The target was a dinitrogenase iron-molybdenum cofactor biosynthesis domain-containing protein, with the sequence: MRKPKQSLRNCQVSRFDPMNRIRIAIPTDDGINIFRRMLGRARKMFIYEIENGMQFKLIEKRNNPFAGTMQHLKTLDVYELISDCDIIISGNIGKKGIKRLRERGMELFFKKGNIQEALIDFIKEELQKDKDKL

The starting design was a 93-residue minibinder: DKADEKKLKKLIDEIAKKAKGKGITKKDLEALAKAFADPGMTKFFIKYYDKLKKMLSPEAIAQKVKNGKMPPGDEIDAKLTLSSLENLKVALQ

Co-folded model of the target and the binder:
Amino acid sequence: MRKPKQSLRNCQVSRFDPMNRIRIAIPTDDGINIFRRMLGRARKMFIYEIENGMQFKLIEKRNNPFAGTMQHLKTLDVYELISDCDIIISGNIGKKGIKRLRERGMELFFKKGNIQEALIDFIKEELQKDKDKL
Amino acid sequence: DKADEKKLKKLIDEIAKKAKGKGITKKDLEALAKAFADPGMTKFFIKYYDKLKKMLSPEAIAQKVKNGKMPPGDEIDAKLTLSSLENLKVALQ
Repeated sequence: MRKPKQSLRNCQVSRFDPMNRIRIAIPTDDGINIFRRMLGRARKMFIYEIENGMQFKLIEKRNNPFAGTMQHLKTLDVYELISDCDIIISGNIGKKGIKRLRERGMELFFKKGNIQEALIDFIKEELQKDKDKL
Repeated sequence: DKADEKKLKKLIDEIAKKAKGKGITKKDLEALAKAFADPGMTKFFIKYYDKLKKMLSPEAIAQKVKNGKMPPGDEIDAKLTLSSLENLKVALQ
């Protein structure tokens, strides 16, 4: 398991080495849009890898074991499902979930709508922004 | 539905025409990305995937930059758009 304590917090300066791979987990029901409600209720977590800040690839579709039930993933269950990821981009995360996920080294970003559009925006806003700060 | 597919086809045909003429712009790439954000148009994406991939392939983009039909800065946007198309294909399977 990768070091979850090393985060991208305040690190817009930092760690966009072309050789680094960034894994992003995105909750979704339809594979197209970011899930709008609480993270633990999404049917799936789609895993994207970003390389060199110019390409991003859907590498895995992970299922929520409680999909289609009255239950939902609690924060620890979410973390276990995506502990290999560096970042979560979600529409909603409860306040306790935010605290607990950050304590475990997850970087959290909040976006709505289409996953591809949100990922492109993320790359431009967070990964390519370092060029502008030279 | 058919109205959404017609809009998508019109957009793709307009951009393909620009690709043969003046060249594809950043606004054209943004319009494609926005169309694929629209659920009504996304469902028809697979039908047009081969045309979009051919138009946005790394080889096609490099040639357009070489021929002055695309600024080098827009190449990054084209690569991001191609990534999104490939991801949508995987997501819809």

The site combined the target's strand residues M54 to K61, a helix face running from Q116 to K124, and loop residues including I32 and N114. The binder met it mainly through helix 5, from I76 to L92, with helix 2 alongside. All structures and binding outcomes described here were predicted by computation, and none was measured.

The first mutant, P39Q, changed a binder loop proline that had no stable contact with the target. Predicted affinity stayed about the same, and the starting design remained the incumbent. The glutamine found no lasting partner either, which probably explains the indifference.

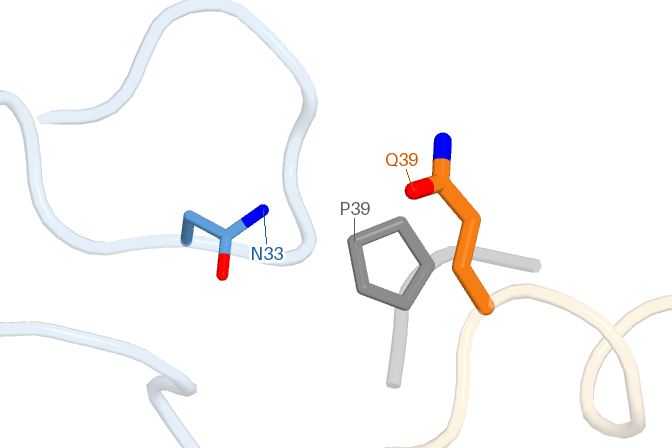
P39Q near target N33, with the old side chain in gray, the new one in orange and the target in blue. In every panel, a dashed line is a polar contact in that particular model; the text counts only contacts that most of the models share.

S84L/A91T changed two helix 5 residues: S84 lay against target Q116, and A91 grazed target G31, F46, L58 and K61. The modelled interaction got weaker. L84 and T91 made backbone hydrogen bonds to target Q116 and K61, respectively, but binder N87 lost its packing against target Y48 and Q116, and binder L92 left target I32. The added bulk may have shifted the helix, though neither change was tested alone.

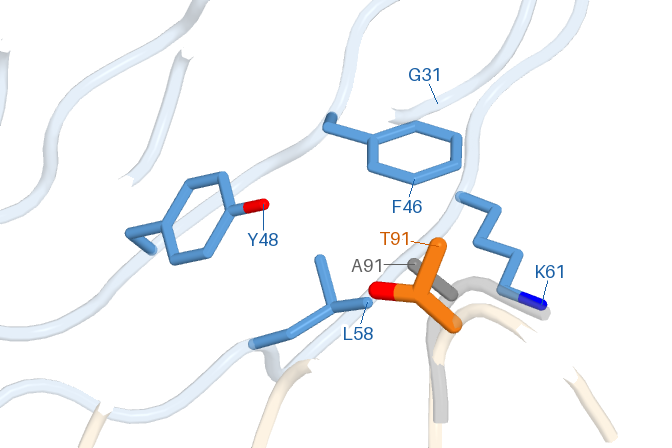
A91T with target G31, F46, Y48, L58 and K61.

In N87Q/V90D, the original asparagine hydrogen-bonded to target Q116 and to the backbone of target F56 and L58, while the valine rested on L58. Predicted affinity decreased sharply. Q87 bonded instead to target Y48 and the G31 backbone, and D90 kept the valine's contacts. The longer amide may have fitted the strand poorly, or a carboxylate may have been costly beside the nonpolar L58.

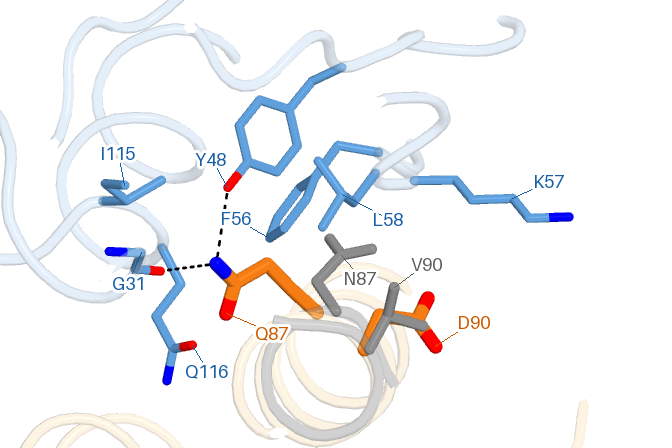
N87Q/V90D with target G31, Y48, F56, L58 and Q116.

T42V replaced a helix 3 threonine that only brushed target I32. The modelled interaction got stronger, and this mutant became the incumbent. V42 showed no steady target contact in this model, so the contacts did not explain the gain, although exchanging a hydroxyl for a methyl might suit the nonpolar neighborhood of I32.

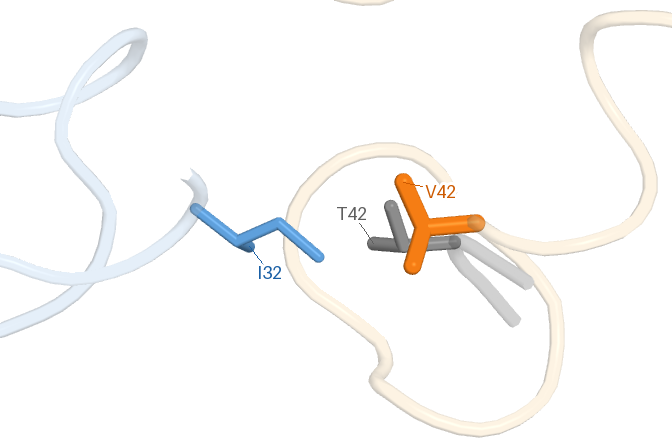
T42V beside target I32.

S84V placed a branched side chain where serine had lain against target Q116. A large decrease in predicted affinity followed. The valine touched both Q116 and target I120, but binder L80 lost target M54, and binder N87 lost its hydrogen bond to Q116. The space between the helices was probably too tight for the extra bulk.

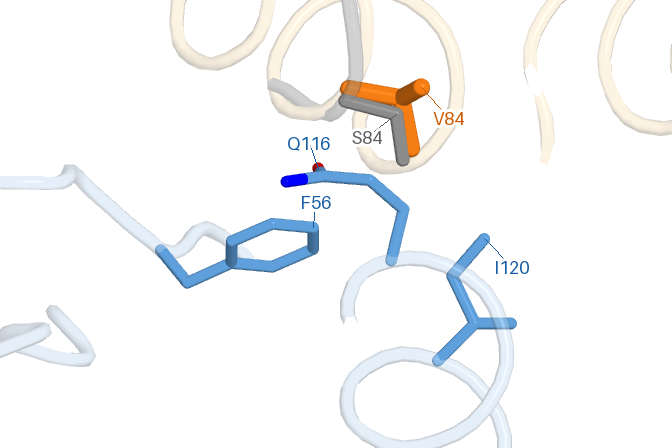
S84V with target F56, Q116 and I120.

L80K/V90K introduced two lysines, replacing a leucine nestled among target M54, F56, I120 and I123 and the valine on target L58. The modelled interaction became far weaker. The binder could not be placed reliably, so no new contacts could be assigned. Burying a charge in the hydrophobic patch around position 80 was a plausible cause, but V90K may have contributed.

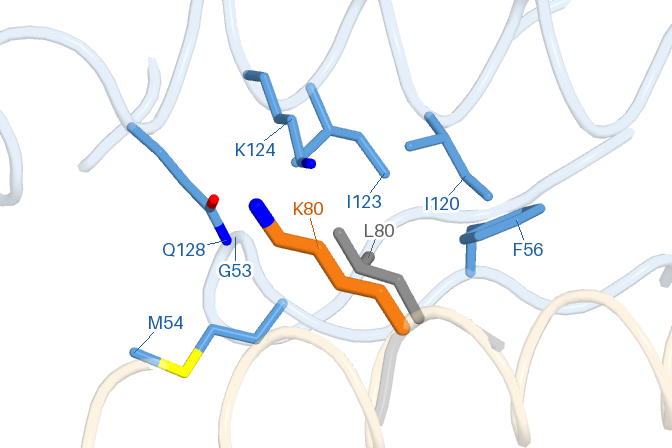
L80K, overlaid on the earlier design's pose, with target M54, F56, I120 and I123.

A33K/S84A changed a helix 2 alanine with no consistent target contact and the serine next to target Q116. Predicted affinity increased, and both changes joined T42V in the incumbent. K33 lay along target E117 and I120 and formed a salt bridge with target D121, A84 stayed against Q116, and binder F36 gained a backbone hydrogen bond to target N114. Lysine probably complemented the acidic patch while alanine offered a small, helix-favoring side chain, but their contributions could not be separated.

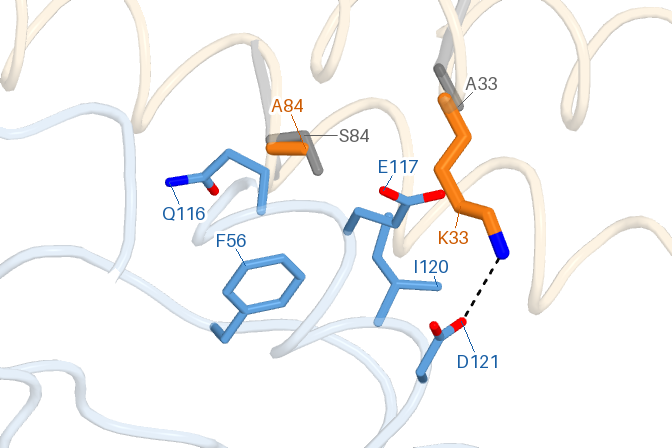
A33K/S84A with target F56, Q116, E117, I120 and D121.

S83R/L92A removed a serine hydrogen-bonded to the backbone of target F56 and a leucine resting on target I32. The modelled interaction was much weaker than the incumbent's. R83 touched target F56 and K57 without that bond, A92 had no stable contact, and binder K33 lost its contacts with target E117, I120 and D121. Crowding at the strand, the loss of a hydrophobic contact, or both could have been responsible.

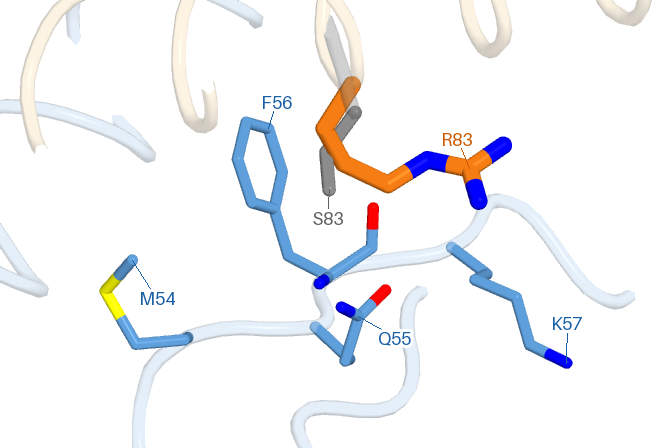
S83R with target M54, Q55, F56 and K57.

F36A/A37N altered two helix 2 neighbors that met target N114, F36 through a backbone hydrogen bond and A37 through packing. Predicted affinity decreased greatly. N37 hydrogen-bonded to target N114 and E117, but A36 lost touch with the target, and the salt bridge from binder K33 to target D121 broke. The phenyl ring may have helped to position helix 2, a role that new polar contacts would not replace.

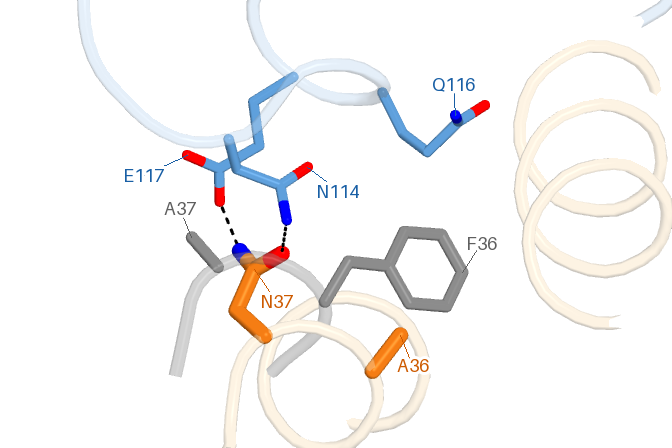
F36A/A37N with target N114, Q116 and E117.

L80I moved the branch point of the leucine that now contacted target M54, F56, I120, I123 and K124. The modelled interaction was essentially unchanged, and the incumbent stood. I80 kept M54, I120 and I123, while binder S83 and N87 lost their hydrogen bonds to target F56 and Q116, respectively. New packing of binder F36 against target Q116 and I120 may have compensated.

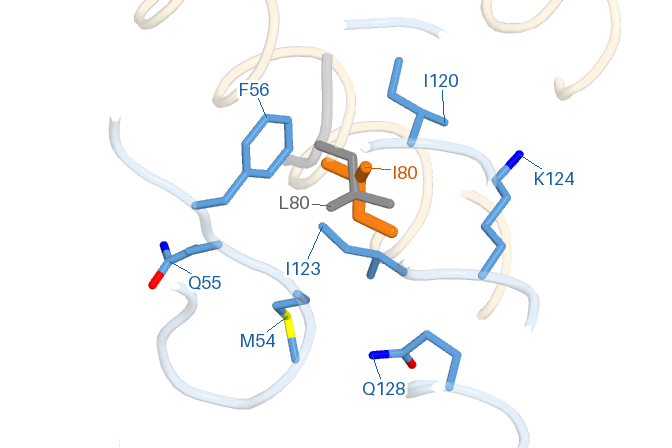
L80I with target M54, F56, I120, I123 and K124.

K79F/T81I made two helix 5 positions hydrophobic: K79 had leaned on target M54, and T81 had no regular partner on the target. The modelled interaction strengthened, and the pair was carried forward. F79 stayed against M54, I81 lightly touched target I120, and binder F36 and A37 gained packing on target Q116 and E117, respectively. An aromatic ring is a good partner for methionine, although the gain could have come from either change.

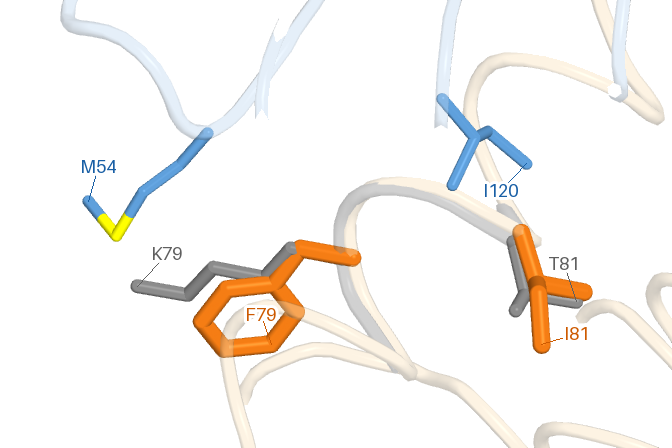
K79F/T81I with target M54 and I120.

L80Y/A91W enlarged the leucine in the target's hydrophobic patch and an alanine whose backbone now bonded to target K61. Predicted affinity decreased. Y80 kept the leucine's packing and added hydrogen bonds to target G53 and Q128, while W91 spread over target D30, G31, K44, F46 and K61. However, binder V90 lost target L58 and K61, and binder V42 lost a contact it had by then made with target I32. The large rings may have won their contacts by displacing other parts of the binder.

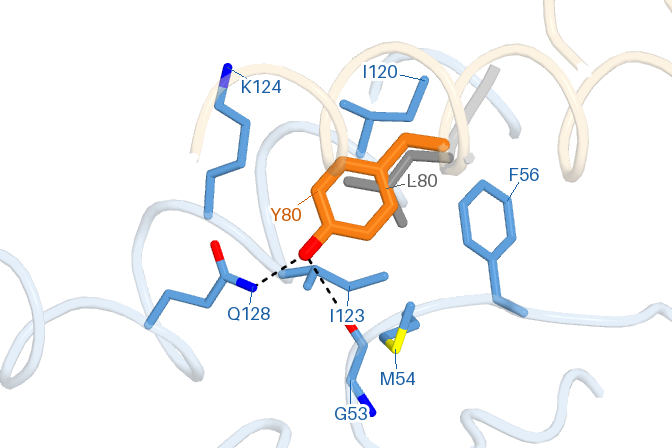
L80Y with target G53, M54, F56, I120 and Q128.

I76V shortened a helix 5 residue that lay against target M54. There was no appreciable change in predicted affinity, and isoleucine was retained. Valine still reached M54, suggesting that the extra methyl group contributed little.

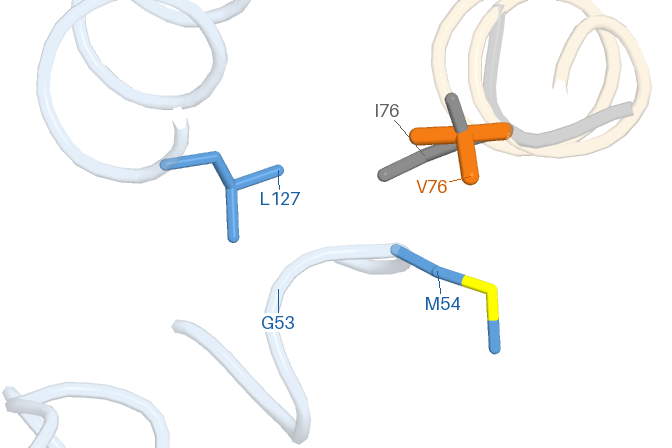
I76V with target G53, M54 and L127.

K33R/S83M replaced the lysine paired with target D121 and the serine bonded to the target F56 backbone. The result was a weaker modelled interaction. R33 formed salt bridges with target E117 and D121 but came near the positive target K124, and binder K34 lost its own bridge to E117. M83 touched F56 without the hydrogen bond. Charge repulsion or a poor fit at position 83 may have outweighed the new ion pair.

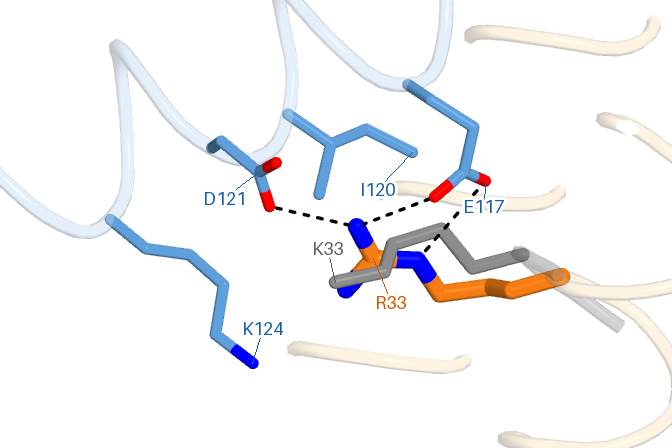
K33R with target E117, I120, D121 and K124.

S83P changed only the serine that packed against target F56 and bonded to its backbone. Predicted affinity fell steeply. Proline preserved the packing but not the bond, and in helix 2, binder K34 and F36 lost target E117 and Q116, respectively. Proline lacks both the hydroxyl and a backbone amide hydrogen, so it probably distorted helix 5 as well as removing a link to the strand.

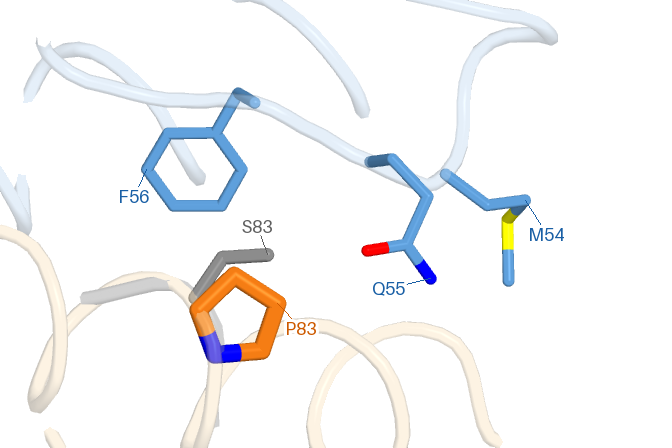
S83P with target M54, Q55 and F56.

L80A/N87S shrank two well-connected binder residues, the leucine in the hydrophobic patch and the asparagine bonded to target F56, L58 and Q116. The modelled interaction held about level, and the incumbent was kept. A80 touched only target I120, while S87 retained the Q116 bond and packing on target Y48 and F56. Binder I76, S83 and L88 gained contacts with target Q128, Q55 and Q116, respectively. Smaller side chains may have let the helix resettle, but the contacts did not fully explain why so much could be lost without a penalty.

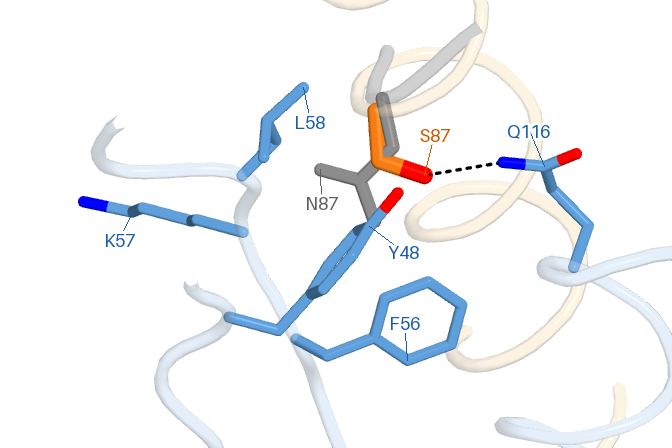
N87S with target Y48, F56, K57, L58 and Q116.

F36Y/F79Q made two positions more polar: F36 had contacted target N114 and Q116, and F79 had covered target M54. Predicted affinity went down. Y36 kept Q116 but lost the backbone bond to N114, Q79 scarcely reached M54, and binder K33 parted from target I120 and D121. Either position may have preferred a nonpolar ring.

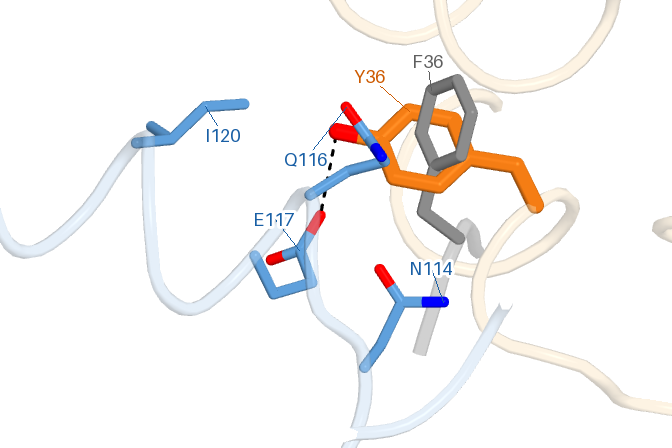
F36Y with target N114, Q116, E117 and I120.

D77L/S83R exchanged an aspartate salt-bridged to target K124 and, again, the serine at target F56. The modelled interaction weakened. L77 only skimmed target I120 and K124, and R83 lay on F56 with no hydrogen bond. Binder E30 took over the pairing with K124, but binder K34 and A37 lost target E117. The substitute salt bridge apparently could not offset the combined losses.

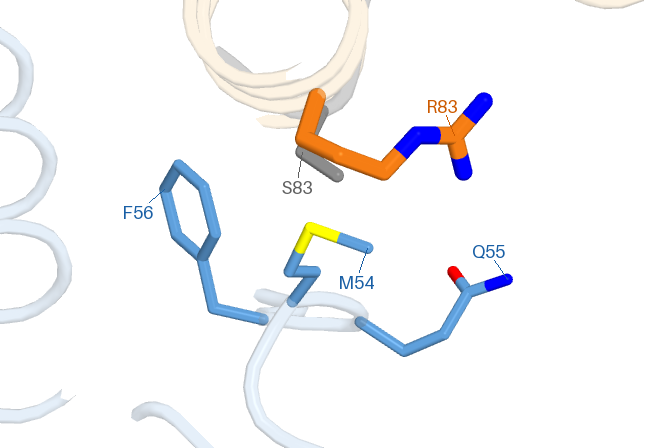
S83R with target M54, Q55 and F56.

I76K put a charge in place of the isoleucine beside target M54. Predicted affinity was little affected, and the change was not adopted. K76 still packed against M54, although binder F79 no longer did. This position probably lay near enough to the rim for lysine to make contact through its hydrocarbon stem while leaving its charge in solvent.

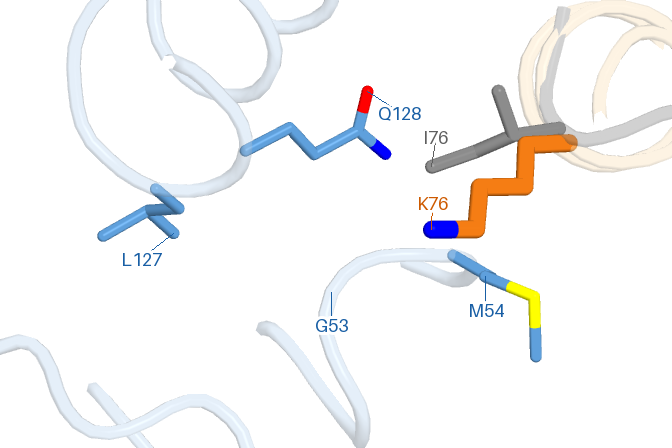
I76K with target G53, M54, L127 and Q128.

The best design overall carried A33K/T42V/K79F/T81I/S84A. Its interface was predicted with confidence, and its modelled interaction was far stronger than that of the starting design.

Its sequence was: DKADEKKLKKLIDEIAKKAKGKGITKKDLEALKKAFADPGMVKFFIKYYDKLKKMLSPEAIAQKVKNGKMPPGDEIDAFLILSALENLKVALQ

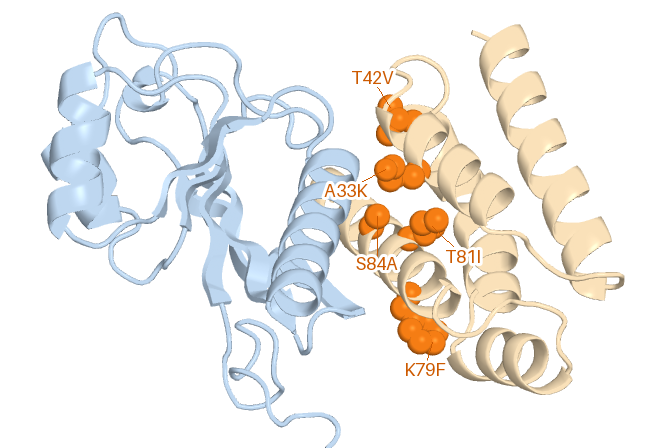
The whole final complex, with the target in pale blue, the binder in pale orange and side chains that differ from the start as orange spheres.

Taken together, the predictions favored a binder that laid helix 5 between the target's strand and helix, with small residues where the fit appeared close. Serine was preferred at binder position 83, facing the target F56 backbone. Every mutant that replaced it lost predicted affinity, though only proline was tested alone, and L80I shed the hydrogen bond at no evident cost, so size and shape probably mattered too. Position 84 suited alanine or serine against target Q116. Binder L80 filled the hydrophobic patch and binder N87 bonded to the strand, yet isoleucine at 80, or alanine there together with serine at 87, served about as well. Position 76 accepted isoleucine, valine or lysine.

Around this core, the predictions favored valine at binder position 42, the hydrophobic pair F79 and I81, and a helix 2 that kept F36 and presented K33 to target E117 and D121. Binder D77 paired with target K124, and binder V90 and L92 covered target L58 and I32, though these were changed only alongside other positions. The predictions argued against proline at 83 and valine at 84 and, less certainly because the changes came in pairs, against long side chains at 83, 84 or 87, charges at 80 or 90, and large rings at 80 or 91. Additional contacts alone did not ensure higher predicted affinity.